# A nanobody against holo-[acyl-carrier-protein] synthase

## The starting interface

We begin with a nanobody, modelled against holo-[acyl-carrier-protein] synthase from Chloroflexota. Every structure and binding outcome here was predicted by computer, and none was measured at the bench.

The starting design: QVQLVETGGGLVQAGGSLRLSCVASGGTSNIYFMGWFRQAPGKERDFVAGILLRNGNTYYQDSVKGRFTISRDNAKNTVYLQMNSLKPEDTAVYYCKASLLYGSNGTLVDDVWGRGTLVTVSS

The target: MLSVGVDLTEIPRIRRALDRWGERFLRRIYTPAEVAYCRGRVPELAARFAAKEAISKALGTGLVGVSWVEMEVLADHRGKPLVALHGRALARARELGLDEWAISLTHTDATAAAFVVAMGSSQETRPGQP

The predicted pose of the binder on its target:
């Protein structure tokens, strides 16, 4: 199975939300790891906002039934973005058989974009899970 | 299988201190995040403090900044929460959480919770 999601987010929209709501906005949308990685850089926050929208599209749910923090975007040691799914987002991905995920992020001065590809390559079996 | 055991809860007077411990056992090598959450009666479980194990960065809810300190002992797979200047509104069951990455490209997360430890702060 192959699924894709794409989203664009206006960077000024994220800047206004951050200016108005501060830490409440960050805590609702982003995990502690994402906040740390972004270090207040609005284009990076906007790209991750777009990423969560794109992931939700690939899951076929939009934002209904999953929360923003369940669709975490991590970075490896070289800064490459990685998808990390928790809770209900994880459960939905397993329901669809989507066990491999790839993401790319980019931005201009005004717009951030995220592109997600998800596919079913094999049945994932967790160590120690019945 | 990762298991988490919290200790250190108890009854303390306002202004007092407690130190919570969370010991992780089992296959702990894939843990990337450990943190503390709390649940007061009739409320949802809320984030308190967390630490990223790769780089040691710490994070705190606003209401506990300056009063609580999260730290770790990597040799013992243990995370601590030092709670100072405790207030009655800090009364809750405190849960330890660990987040583990798995899957072929590290995209799946297993969130593991402890059983919780009760903290009661009397006025």
């Amino acid at each position: 199975m192959l699924s894709v999601g794409v989203d664009l987010t206006e960077i000024p929209r994220i800047r206004r939300a951050l200016d108005r709501w501060g830490e409440r906005f960050l805590r609702r949308i982003y995990t502690p790891a994402e906040v740390a990685y972004c270090r207040g850089r609005v284009p990076e926050l906007a790209a991750r906002f777009a990423a969560k929208e794109a992931i939700s599209k690939a899951l076929g749910t939009g934002l209904v039934g999953v929360s923003w923090v369940e669709m975490e975007v991590l970075a490896d040691h070289r800064g490459k973005p990685l998808v990390a799914l928790h809770g209900r987002a994880l459960a939905r991905a397993r329901e669809l058989g989507l066990d491999e995920w790839a993401i790319s992020l980019t931005h201009t001065d005004a717009t951030a974009a995220a592109f997600v590809v998800a596919m079913g390559s094999s049945q994932e079996t967790r160590p120690g899970q019945p | 299988q990762v298991q988490l055991v919290e200790t250190g809860g108890g009854l303390v007077q306002a202004g007092g201190s407690l130190r919570l411990s969370c010991v992780a056992s089992g296959g702990t090598s894939n843990i990337y995040f450990m943190g503390w959450f709390r649940q007061a009666p009739g409320k949802e479980r809320d984030f308190v403090a967390g630490i990223l194990l790769r780089n040691g960065n710490t994070y705190y809810q606003d209401s506990v900044k300056g009063r609580f300190t999260i730290s770790r002992d990597n040799a013992k797979n243990t995370v601590y929460l030092q709670m100072n200047s405790l207030k009655p509104e800090d009364t809750a069951v405190y849960y330890c959480k660990a987040s583990l990455l798995y899957g072929s490209n590290g995209t799946l997360v297993d969130d593991v919770w402890g059983r919780g430890t009760l903290v009661t702060v009397s006025s």

Residues are numbered sequentially along each chain, not by an antibody scheme.

The nanobody lay across two neighbouring surfaces. On the target's helical side, framework F47 and CDR2 residues L52 and Y59 covered a patch formed by target P32, A33 and A36, while binder D46 made a salt bridge with target R27. On the strand side, Y32 of CDR1 reached target E72 and H86, and CDR3 ran along target V83 to H86.

Each new design was made from the best one so far, which I'll call the template. Mutations always refer to the binder.

## Contacts across the three loops

The first design combined Y32→L with T107→V. Y32 had hydrogen-bonded to target E72 and H86 and rested on L74. In CDR3, T107 had touched target V83 and W101 and shared a backbone hydrogen bond with L85. With both mutations, predicted binding dropped, and the template stayed. No reliable pose emerged. Leucine cannot make the tyrosine's side-chain hydrogen bonds, which may have mattered, but either mutation could be responsible.

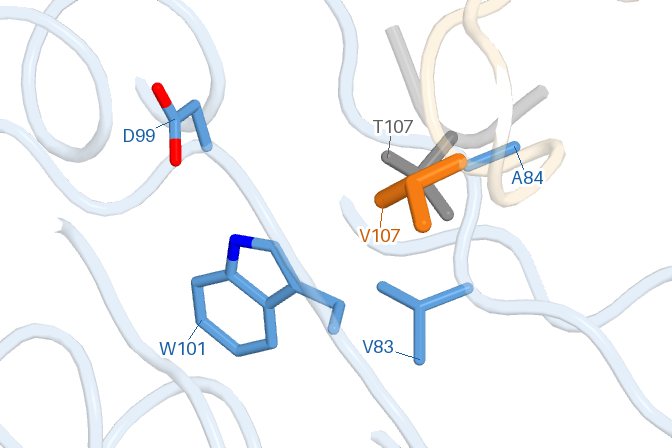
T107→V beside target V83, A84, D99 and W101, with the old side chain in gray, the new one in orange and the target's residues in blue. Each close-up shows one of several predicted models, with close polar atoms joined by dashes; only those that persist from model to model count as bonds in the text.

Next came F33→V in CDR1 with Y59→S in CDR2. F33 had no consistent partner, while Y59 lay against target P32 and A36. The binding outlook was likely negative, and neither mutation was kept. The binder's placement became uncertain. Both changes removed an aromatic ring, so lost nonpolar surface is a plausible cause.

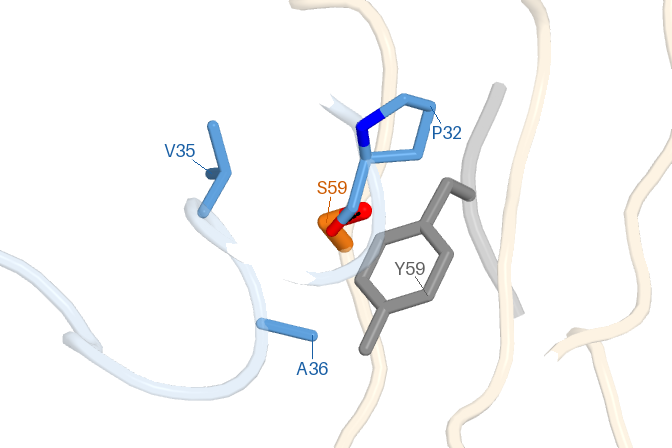
Y59→S beside target P32, V35 and A36.

Then Y102→S replaced a CDR3 tyrosine that had hydrogen-bonded to target R94. This variant seemed, in the model, to bind far more strongly than the template, and it took over that role.

The serine made no lasting contact, but the binder shifted. F33 settled onto target A33, and L52 gained target A36 and Y37. CDR3 gave up the hydrogen bonds from N105 to the backbone of target W101 and from V109 to that of target L85, along with T107's contact with target V83. Perhaps the bulky tyrosine had kept the binder from seating closely on the helical patch. A residue can make a hydrogen bond and still be a liability overall.

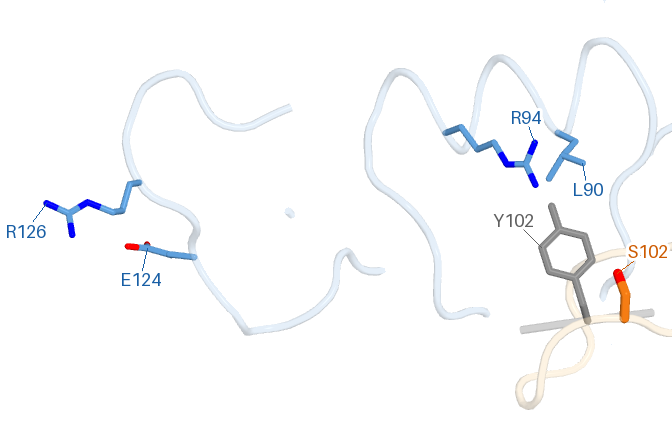
Y102→S with target L90, R94, E124 and R126.

## The helical patch and its rim

With S102 in place, F33→V was tried alone. The phenylalanine had been resting on target P32 and A33. Modelled binding fell sharply, and no dependable arrangement of the complex was found. A short, branched valine probably could not reach the surface that the ring had covered.

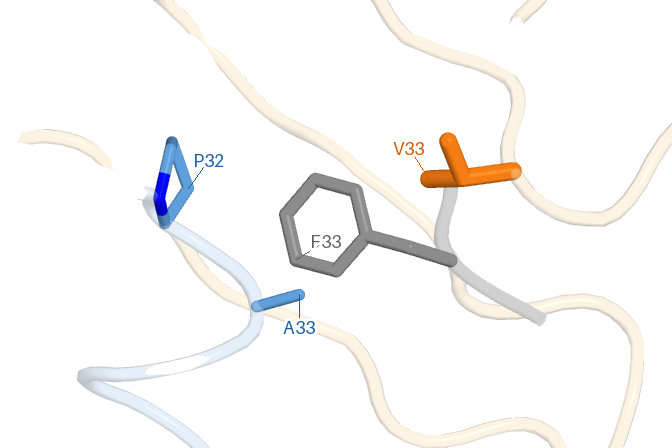
F33→V beside target P32 and A33.

At the rim of that patch came N57→I. This CDR2 asparagine had leaned on target A36 and R39, hydrogen-bonding to R39 and to the backbone of A36. The predicted outlook for binding was strongly negative. The pose was unresolved, but isoleucine may have given up the polar contacts without having the shape to replace them with packing.

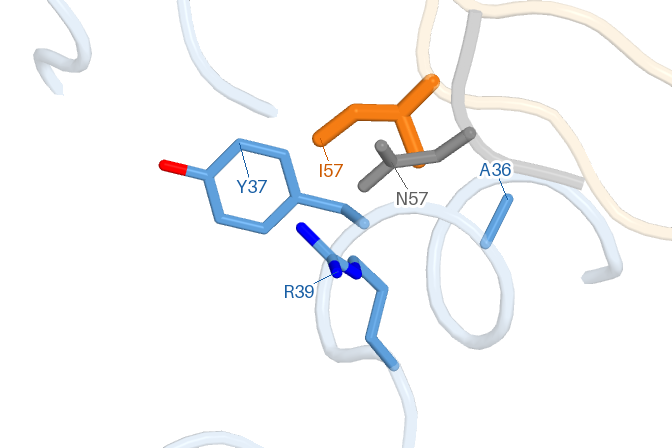
N57→I beside target A36, Y37 and R39.

Another design paired F33→Y with Y59→Q. F33 had covered target P32 and A33, and Y59 had covered target P32, V35 and A36. By the prediction, the pair appeared to bind far less strongly than the template. There were no trustworthy new contacts to inspect. Both mutations brought more polar groups to a largely nonpolar patch, though this design could not separate their effects.

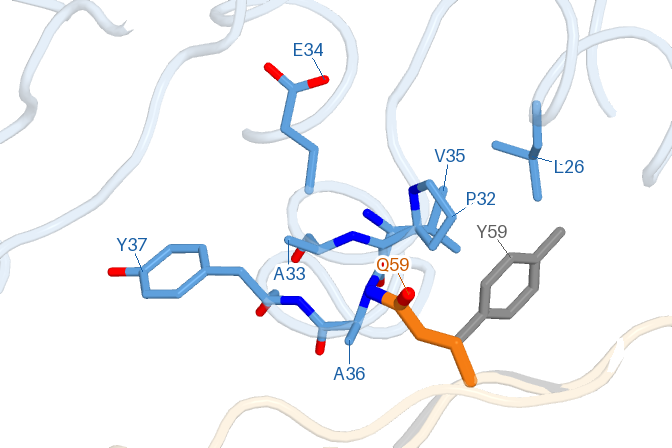
Y59→Q, overlaid on the template's pose, with target L26 and P32 through Y37.

F33→Y was then made by itself, adding just a hydroxyl to the ring over target P32 and A33. Computed binding dropped steeply, again without a well-defined pose. That mutation was therefore enough for a large loss, leaving the effect of Y59→Q unknown. The hydroxyl may have lacked either room or a hydrogen-bond partner.

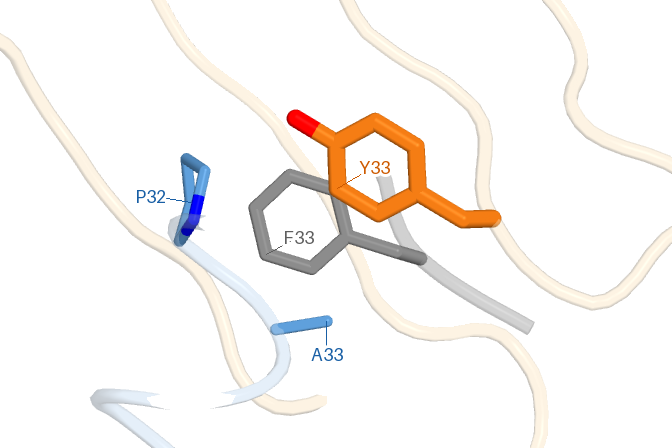
F33→Y beside target P32 and A33.

## Between the strands and the helices

Over on the strand side, L101→G removed a CDR3 side chain that had sat against target L74. The expected effect on binding was heavily negative. Glycine kept no regular contact with the target. The likely costs were a lost hydrophobic contact and a looser loop, since glycine gives the backbone extra freedom.

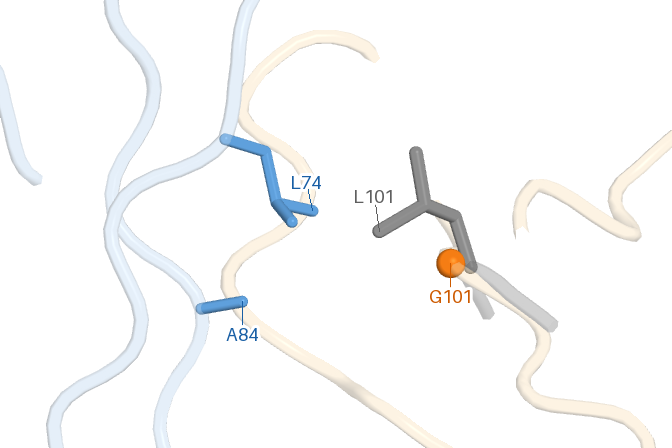
L101→G with target L74 and A84.

The next design put a charge on each side, with Y32→E and Y59→R. Y32 had hydrogen-bonded to target E72 and pressed against E72 and L74, while Y59 lay over target P32, V35 and A36. This variant looked, in the calculation, like a much weaker binder than the template.

E32 only grazed target L74 and A75. R59 kept target V35 and formed a salt bridge with target E23, while binder D62 lost its backbone hydrogen bond to E23. The new bridge apparently could not repay the lost tyrosine contacts, and target E72 may also have repelled the glutamate.

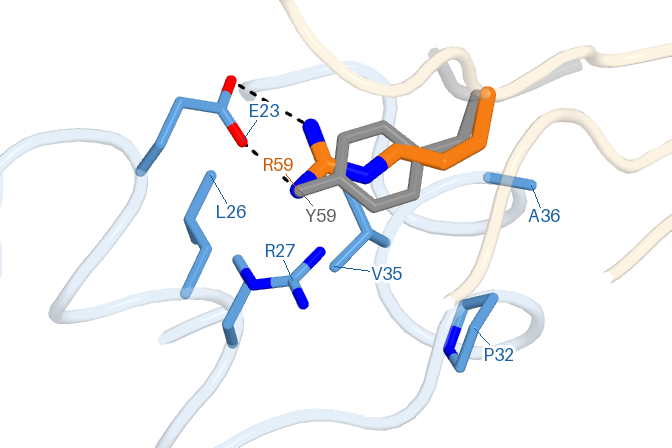
Y59→R with target E23, L26, R27, P32, V35 and A36.

F33→L came together with D111→E. F33 had been lying on target P32 and A33, whereas D111 in CDR3 only brushed target H86. The modelled binding outlook was very poor, and the binder could not be placed with confidence. The earlier results at position 33 make the leucine a suspect, but the longer acid was never tested alone.

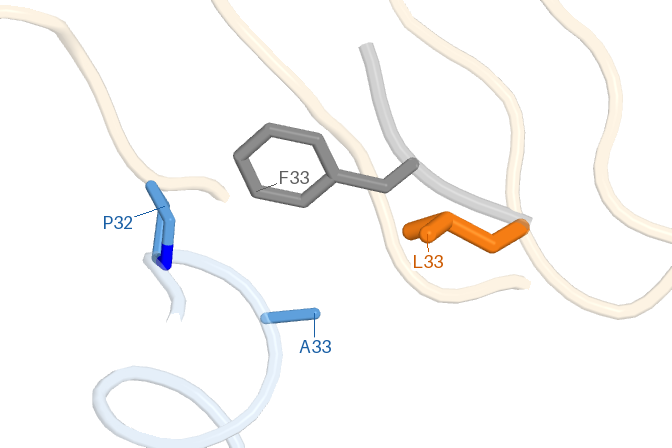
F33→L beside target P32 and A33.

## Around target A33, A36 and R39

F33→M and N57→Y were then combined, replacing the ring on target P32 and A33 and the amide that hydrogen-bonded to target A36 and R39. Binding fell a long way, according to the model. With no credible pose, the contacts could not tell us which mutation was responsible.

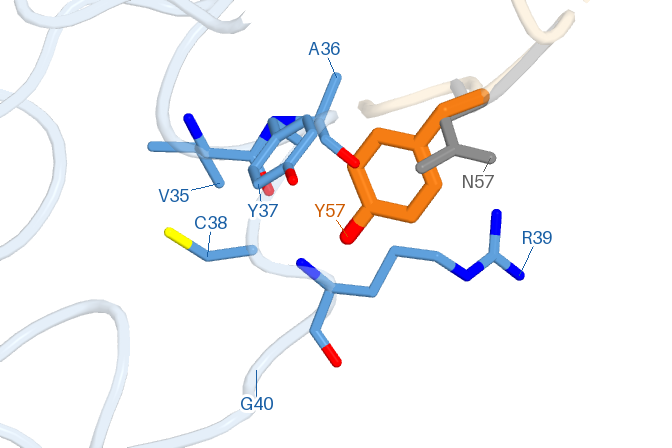
N57→Y, overlaid on the template's pose, with target V35 through G40.

F33→M followed on its own, putting a flexible chain where the ring had met target P32 and A33. It seemed to bind far more weakly than the template in the prediction, and its position stayed uncertain. Methionine alone could thus account for the previous loss, so we cannot judge tyrosine at 57. Hydrophobicity was apparently not enough at 33, where phenylalanine's flat, rigid shape probably mattered too.

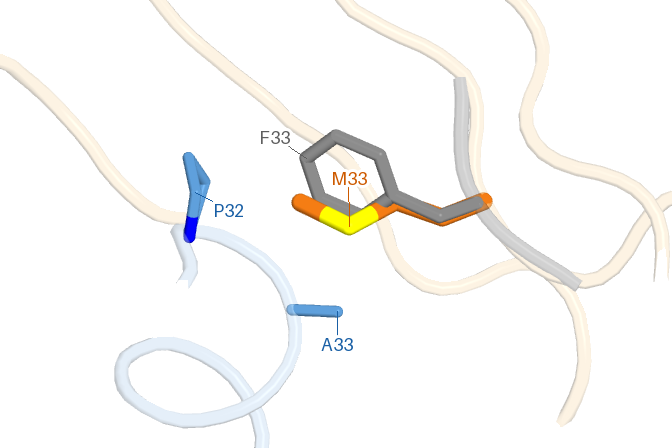
F33→M, overlaid on the template's pose, with target P32 and A33.

The template still carried only Y102→S when T58→A was made, at a CDR2 threonine in glancing contact with target A36. The binding outlook was likely positive, and this design became the template. Alanine touched A36 just as lightly, so the contacts do not explain the gain.

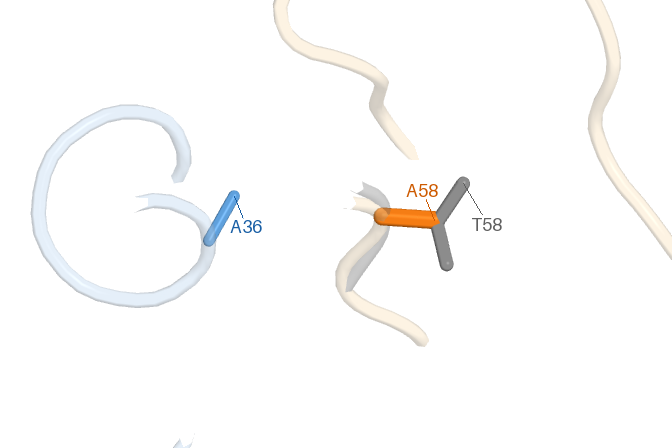
T58→A beside target A36.

Onto that template went N57→W and N105→Q. N57 had lain against target A36 and R39 and hydrogen-bonded to the A36 backbone. In CDR3, N105 had scarcely reached target D99 and E100. The variant appeared, by computation, to bind more strongly than the template, and both mutations were carried forward.

W57 spread over target Y37 and R39, and Q105 rested against target E100. A broad indole can pack against both an aromatic ring and an arginine, which might explain why it differed from isoleucine. This design alone could not divide the credit between its mutations.

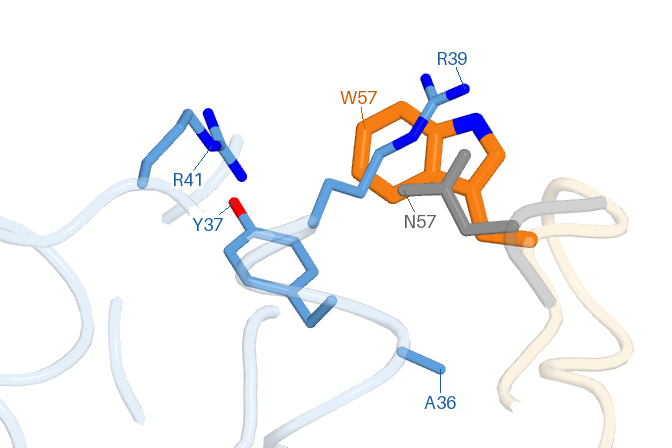
N57→W with target A36, Y37, R39 and R41.

W57→N then took the indole off target Y37 and R39 while keeping Q105. Predicted binding went down, and the template retained its tryptophan. The asparagine again touched target A36 and R39 and hydrogen-bonded to both, and binder Q61 gained a contact with target E23. The reversal isolated a contribution from W57, whose packing seemingly outweighed those hydrogen bonds. Whether Q105 also helped remained open.

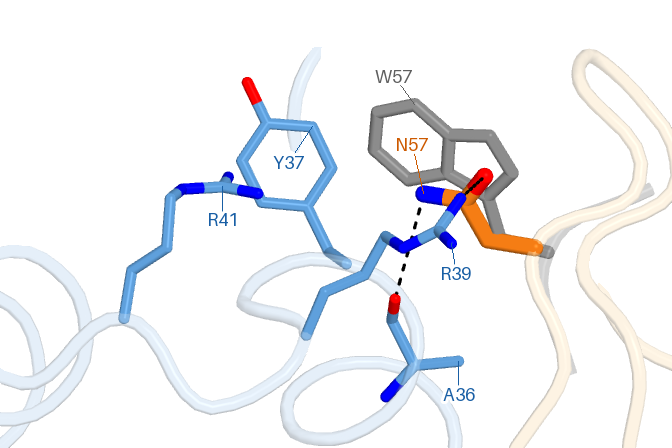
W57→N with target A36, Y37, R39 and R41.

## The whole interface

The best design overall carried N57→W, T58→A, Y102→S and N105→Q. It was predicted to bind far better than the starting nanobody, with a confidently modelled interface.

Its sequence: QVQLVETGGGLVQAGGSLRLSCVASGGTSNIYFMGWFRQAPGKERDFVAGILLRNGWAYYQDSVKGRFTISRDNAKNTVYLQMNSLKPEDTAVYYCKASLLSGSQGTLVDDVWGRGTLVTVSS

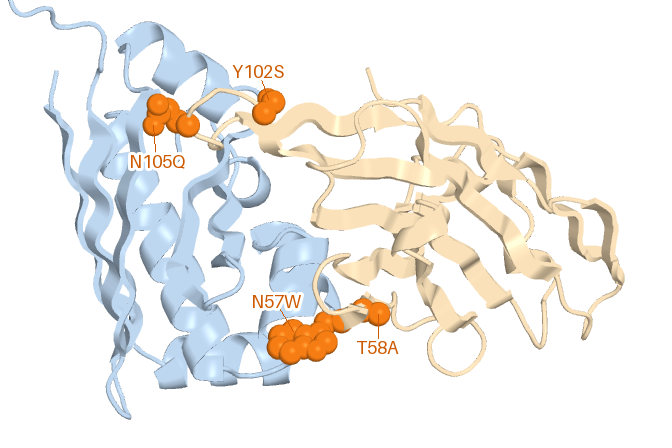
The final complex, with the target in pale blue, the binder in pale orange and the side chains that differ from the start as orange spheres.

So what did this target want? On its helical side, the predictions favored aromatic and nonpolar cover for P32, A33, V35, A36 and Y37, supplied by binder F33, F47, L52 and Y59. Position 33 was especially particular, preferring phenylalanine to valine, tyrosine and methionine. Y59 was only changed alongside other residues, so its case was less direct. At the rim, tryptophan at 57 suited target Y37 and R39, and alanine was preferred to threonine at 58.

On the strand side, the predictions favored keeping binder L101 against target L74 and, less certainly, Y32 against target E72. Binder L108 and V109 added nonpolar contacts, and D46 kept its salt bridge to target R27, though none of these was varied. At binder position 102, a small serine was much preferred to tyrosine.

The changes to avoid, by these predictions, were replacing F33, putting isoleucine at 57, cutting L101 back to glycine, and trading the tyrosines at 32 and 59 together for charged side chains. Close, well-shaped packing seemed to count for more here than an extra hydrogen bond or salt bridge.